Researcher: The target is a discoidin domain-containing protein from Pseudomonadota, possibly a single domain of it: MIIDGDLMFSDKQDVSATGYSSNTVEIHPNLSPAGLDMAVQIVVRSASSEAATLTVELETSSDNTAWAKVAGVAKPSGEAVFSLSLNNVAGLRKYLRLRYVVSGAFNIMSMLVAGSGFSSAARVGNLPARGQE

The starting binder is a nanobody, numbered straight along its chain: QVQLVESGGGLVQAGGSLRLSCTASGRTSSIKVMAWFRQAPGKERDRVSAILFSIDYTWYHDSVKGRFTISRDNAKNTVYLQMNSLKPEDTAVYYCAASRSNDFSFESRYDYWGQGTQVTVSS

Predicted complex (target, then binder):
Amino acid sequence: MIIDGDLMFSDKQDVSATGYSSNTVEIHPNLSPAGLDMAVQIVVRSASSEAATLTVELETSSDNTAWAKVAGVAKPSGEAVFSLSLNNVAGLRKYLRLRYVVSGAFNIMSMLVAGSGFSSAARVGNLPARGQE
Amino acid sequence: QVQLVESGGGLVQAGGSLRLSCTASGRTSSIKVMAWFRQAPGKERDRVSAILFSIDYTWYHDSVKGRFTISRDNAKNTVYLQMNSLKPEDTAVYYCAASRSNDFSFESRYDYWGQGTQVTVSS
């Protein structure tokens, strides 16, 4: 699997108020063959405090204008890396985006990943450009 | 309980290189993050680099990007810091630290600390 900018929702995005990922991700017809696990991989690179909270909501759209929420995950306390599995998410359309619901401020890297099985610890591909901050 | 032992510090001329090692022993399977911190005389301790084991995500302080590289040897429970193009301002005691949580941003999240190894960069 290739990890590049076309699969990134956020590339080191500063999120200081509830809002959307800077990018949308288009699901390519062959990105999710039947039986492959898919997830949104989230890396919190910094947070304003340990008390700050983040919930990541997945939204989908057929036309990039009308969006519906289809899934969400709260950032676990003490975890800078977590994921939102798409395996049981019904109703995915051509376009995806994330909504970040925050108390406090965060710097976020997030991307769509696919592979044969993974967990919140993310077994799939490398993050873009190792060592970038 | 986890114990961390640093090695590889020393005296080096500016422009030179050193490789620090940190070997973990004990209940190492609980460790999710290892990091290098440094503290110069009279300064607060700063995070230099970190590695998240779950996805091999590496983080670097801006002052060391492009010069320092963190890596690990999982078979030896060892993390390395390759320090190239050293400058006098890199002079500090370097500490290895480890966390049982993936939250590498806060010093308070590091459960285990080594005793430190001195790095001195002369001009």

What is the site like?

Modeller: It combines strand residues, including V43 through A47, V81 and M109, with loops carrying E50, K75 and G78 through A80. Every structure and binding effect here is computed rather than measured.

Researcher: Does the binder mutation S54→L, in CDR2, enhance binding?

Modeller: No, it reduces predicted binding. Leucine replaces a small hydroxyl side chain with a greasy one, but neither version docks convincingly, so contacts cannot say why.

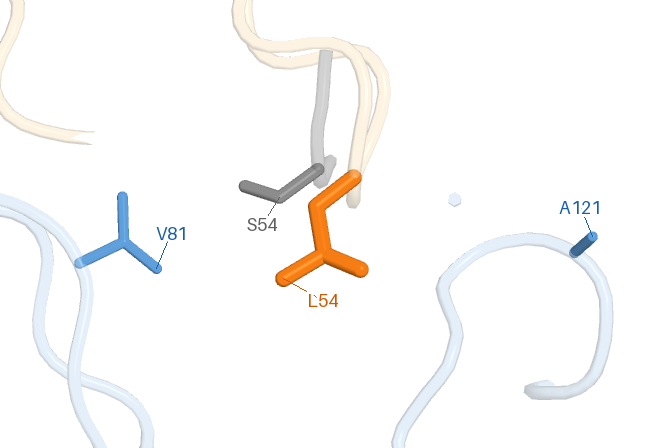
S54→L near target V81 and A121, with the old side chain gray, the new one orange and target residues blue. Only one of the repeated predictions is pictured each time, with dashes for its possible hydrogen bonds; the text counts only contacts that most of the models share.

Researcher: How does N102→K with F104→M, in CDR3, rank against the parent sequence?

Modeller: Below it, in the predictions. The pair adds a positive charge and removes an aromatic ring. The placement stays uncertain, and neither mutation can be blamed alone.

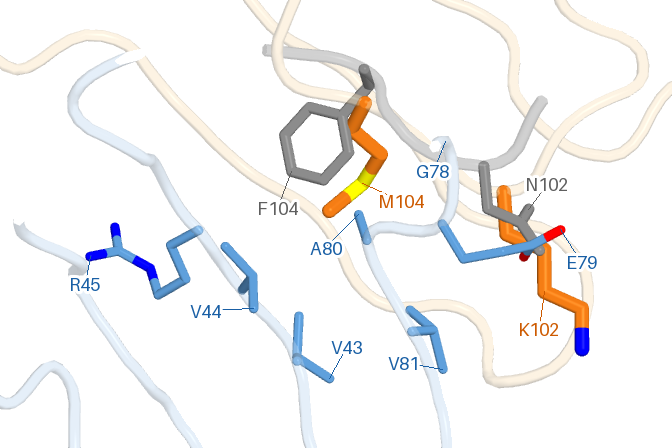
N102→K and F104→M with target V43–R45 and G78–V81.

Researcher: What do L52→P in CDR2 and R109→P in CDR3 together do to affinity?

Modeller: They lower predicted affinity. Prolines restrict the backbone and might distort these loops, though no reliable pose supports that guess.

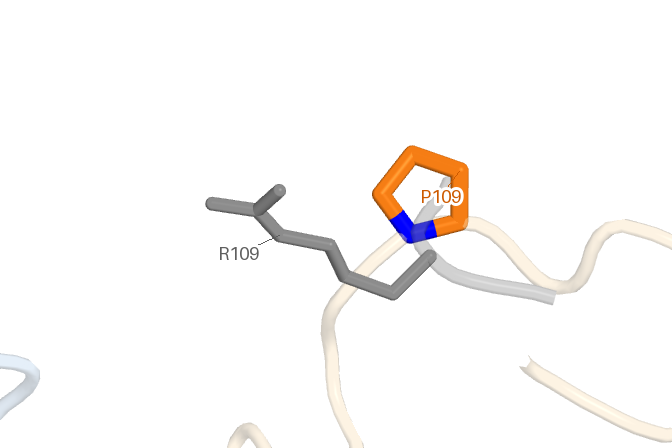
R109→P, with the old binder overlaid on the new pose and no target residue near enough to draw.

Researcher: Should I worry that D103→Y in CDR3 might harm binding?

Modeller: Yes, binding is predicted to worsen. An acid gives way to a bulky ring, with the docking still unresolved.

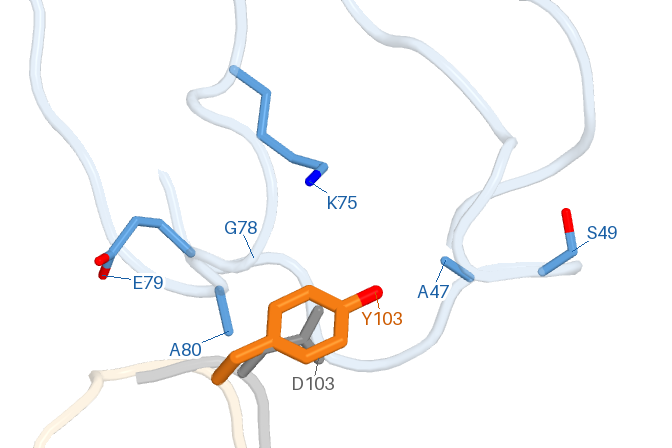
D103→Y with target A47, S49, K75 and G78–A80.

Researcher: With I55→M in CDR2, would the complex be more or less stable?

Modeller: Less stable, as modelled. Methionine is more flexible than branched isoleucine, but there are no trustworthy contacts to compare.

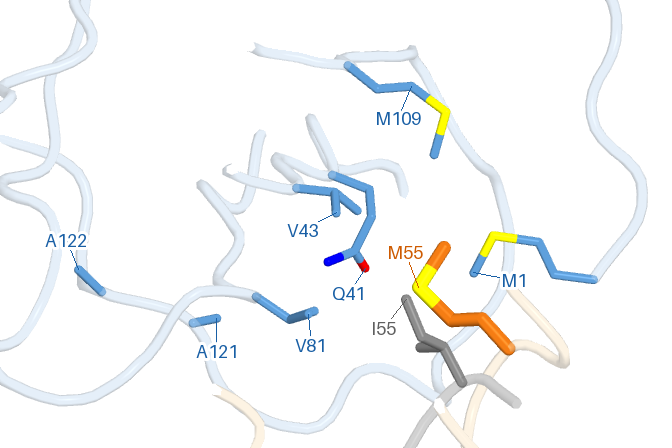
I55→M among target residues including V43, V81 and M109.

Researcher: Which direction does binding move with K32→H in CDR1?

Modeller: Predicted binding stays roughly flat. Histidine largely gives up lysine's charge, the pose remains unsettled, and the parent sequence keeps K32.

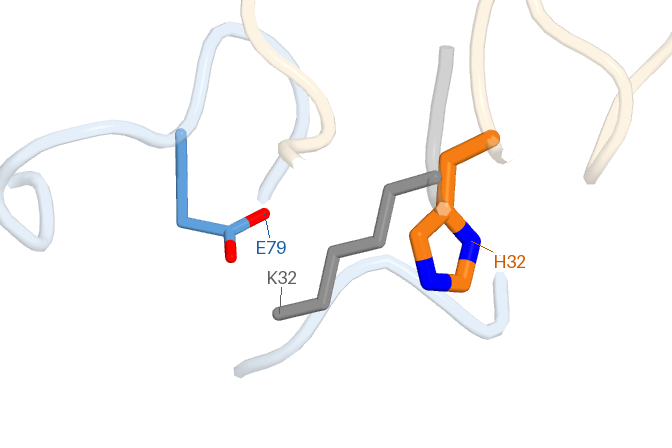
K32→H beside target E79.

Researcher: Does S101→H with N102→I, in CDR3, enhance binding?

Modeller: No, the pair reduces predicted binding. It brings in a ring and a branched hydrocarbon without producing a credible pose. The starting nanobody is still the parent sequence.

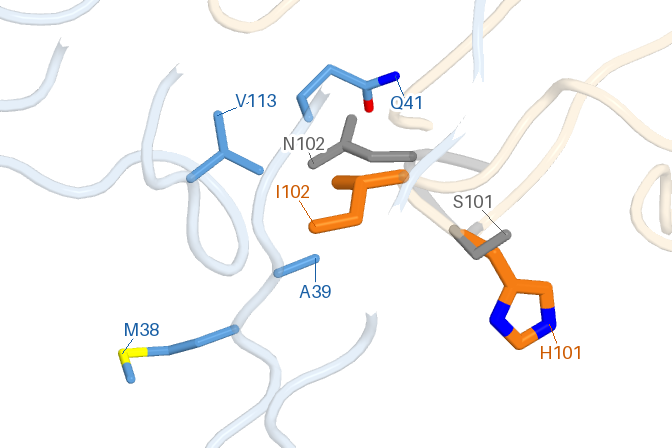
S101→H and N102→I near target M38, A39, Q41 and V113, with the old binder overlaid on the new pose.

Researcher: Where does Y57→N in CDR2 rank against the parent sequence?

Modeller: Its predicted binding falls below. Asparagine offers much less packing surface than tyrosine, but neither placement is firm enough to show a lost contact.

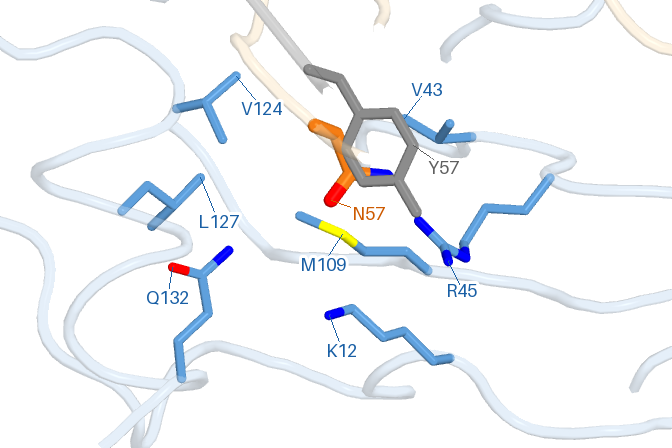
Y57→N among target residues including V43, R45 and M109.

Researcher: What does N102→T on its own do to affinity?

Modeller: It raises predicted affinity greatly, and a confident pose appears. Binder T102 hydrogen-bonds to target E79, through its backbone as well, and to the backbone of A80 and V81, while packing against V81. Threonine's compact pairing of hydroxyl and methyl plausibly suits a spot where exposed backbone lies beside a hydrophobic side chain. Lysine and isoleucine lack that hydroxyl, although both were tried alongside other mutations. T102 enters the parent sequence.

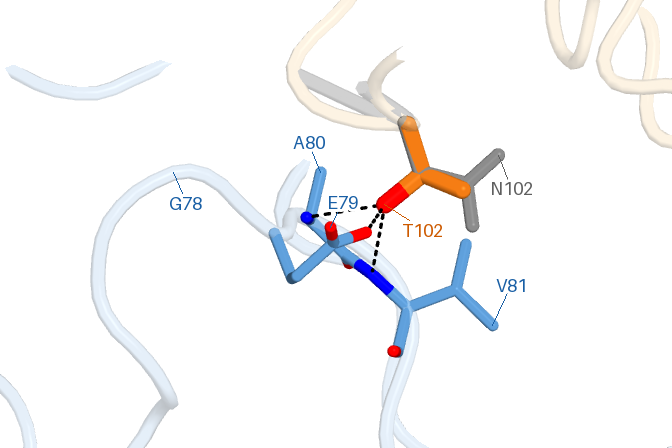
N102→T with target G78, E79, A80 and V81.

Researcher: Should I worry about S54→Y together with Y57→D, in CDR2?

Modeller: Yes, binding is predicted to worsen sharply. Binder S54 has no lasting contact, whereas Y54 hydrogen-bonds to target Q41 and rests against Q41, V81 and R130. Binder Y57 lies on target V43, R45 and M109 and hydrogen-bonds to R45. D57 still touches R45 and forms a salt bridge with it, but leaves the hydrophobic neighbours.

The pose also shifts. Binder L52 takes over target V81 from I55, which moves to target M1. Binder T58 gains a backbone hydrogen bond to R45, and T102 loses its own to E79. The new polar contacts may not repay the lost ring packing, but this trial cannot separate the mutations.

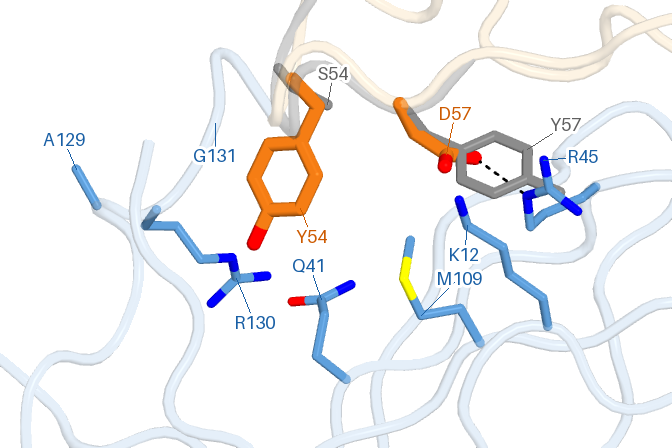
S54→Y and Y57→D near target Q41, R45, M109 and R130, with the old binder overlaid on the new pose.

Researcher: Would S54→F alone make the complex more or less stable?

Modeller: Less stable, by prediction. Where serine has no steady partner, phenylalanine only grazes target A121 and A122. Leucine, tyrosine and phenylalanine here all appear in poorer designs, suggesting that bulk finds little reward. Serine stays.

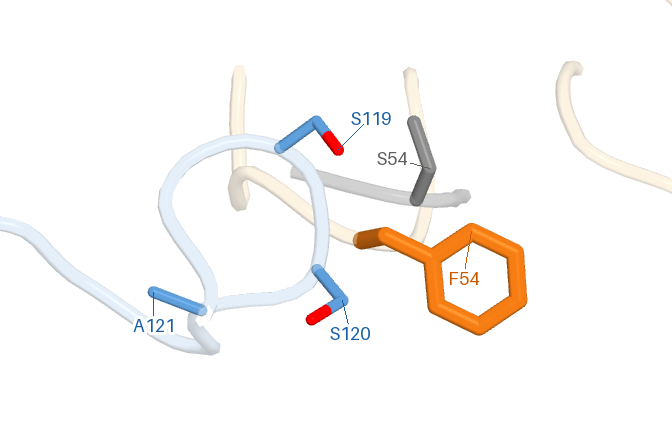
S54→F with target S119, S120 and A121.

Researcher: Which way does binding move with S105→F in CDR3?

Modeller: Upward, in the model. Serine only brushes target R45, S46 and A47. Phenylalanine settles against them and also reaches V44 and A80. The ring probably covers a surface that serine is too short to bury. F105 joins T102 in the parent sequence.

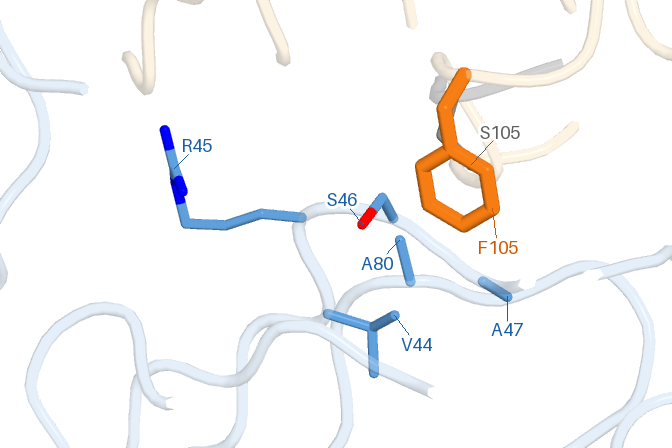
S105→F with target V44–A47 and A80.

Researcher: Does D103→E with F105→Y enhance binding?

Modeller: Yes, predicted binding is much stronger. Binder E103 keeps aspartate's salt bridge to target K75 and its packing against G78 and E79, but gives up the hydrogen bonds to the backbone of G78 through A80. Y105 covers the same residues as phenylalanine. These contacts don't explain so large a gain, and neither mutation can take the credit alone. Both are carried forward.

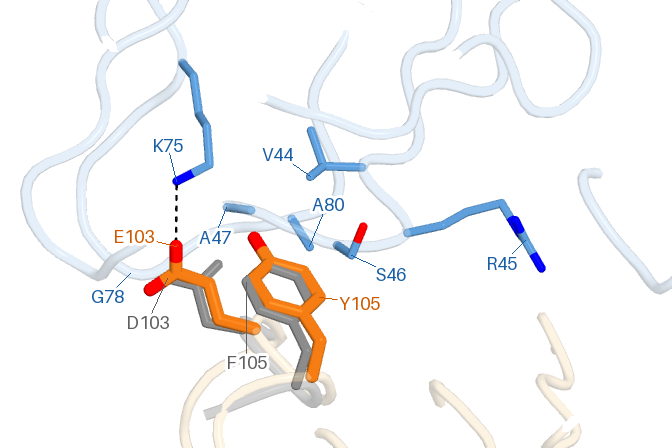
D103→E and F105→Y with target V44–A47, K75, G78 and A80.

Researcher: How does Y105→G rank against that parent sequence?

Modeller: Far below it in predicted binding. Glycine holds none of the ring's contacts with target V44 through A47 or A80, and the pose moves. Binder T102 trades its backbone hydrogen bond with target G78 for one with E79 and picks up V81. Binder E103 takes over the G78 bond but stops packing against E79. With serine also trailing phenylalanine, the likely lesson is that this position needs a broad side chain, though glycine may loosen the loop too. Y105 stays.

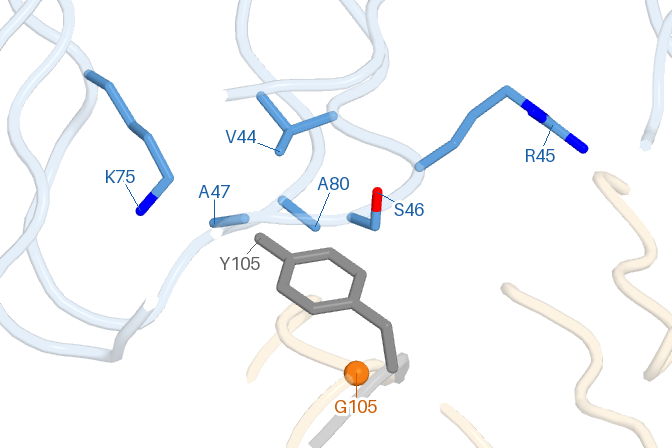
Y105→G with target V44–A47, K75 and A80.

Researcher: What does F106→L in CDR3 do to affinity?

Modeller: It lowers predicted affinity. Phenylalanine spans target A47, S49 and E50, while leucine reaches only E50. Binder R109 gains packing against E50, apparently too little to replace the ring's coverage. F106 stays.

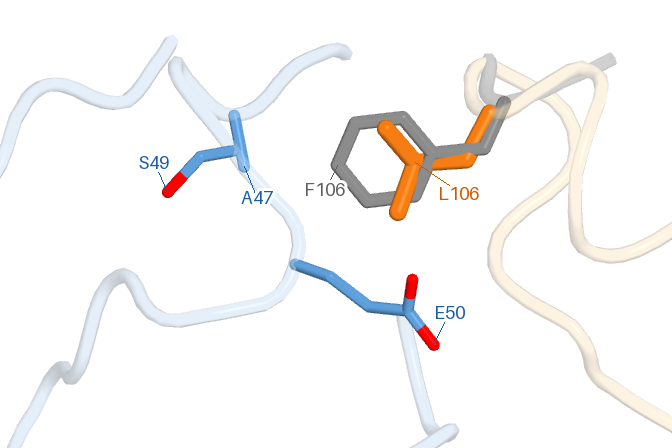
F106→L with target A47, S49 and E50.

Researcher: Which design comes out best overall?

Modeller: The one carrying N102→T, D103→E and S105→Y. It has a confident modelled interface and is predicted to bind far better than the start: QVQLVESGGGLVQAGGSLRLSCTASGRTSSIKVMAWFRQAPGKERDRVSAILFSIDYTWYHDSVKGRFTISRDNAKNTVYLQMNSLKPEDTAVYYCAASRSTEFYFESRYDYWGQGTQVTVSS

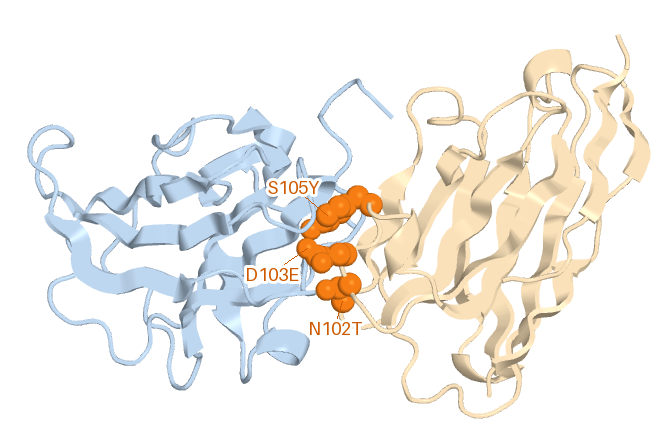
The final complex, with the target pale blue, the binder pale orange and side chains that differ from the start as orange spheres.

Researcher: So what does this target want from a binder?

Modeller: The predictions favor a CDR3 that grips the target's G78–A80 loop and lays rings along the neighbouring strand. On the binder, that means threonine at 102 for hydrogen bonds, supported by S101, and an acid at 103 facing target K75. It also means aromatics at 105, over target V44–A47 and A80, and at 106, over A47, S49 and E50. The best combination pairs E103 with Y105.

Around that core, binder Y57 covers target V43, R45 and M109, F104 leans on R45, and I55 meets V81. Binder K32 pairs with target E79, while S108 and R109 engage E50, though their individual worth is not established. Binder K65 sits near the like-charged target R45, a possible repulsion that remains untested.

The predictions argue against shrinking the rings at binder positions 57, 105 and 106, adding bulk at 54, or putting prolines at 52 and 109 together.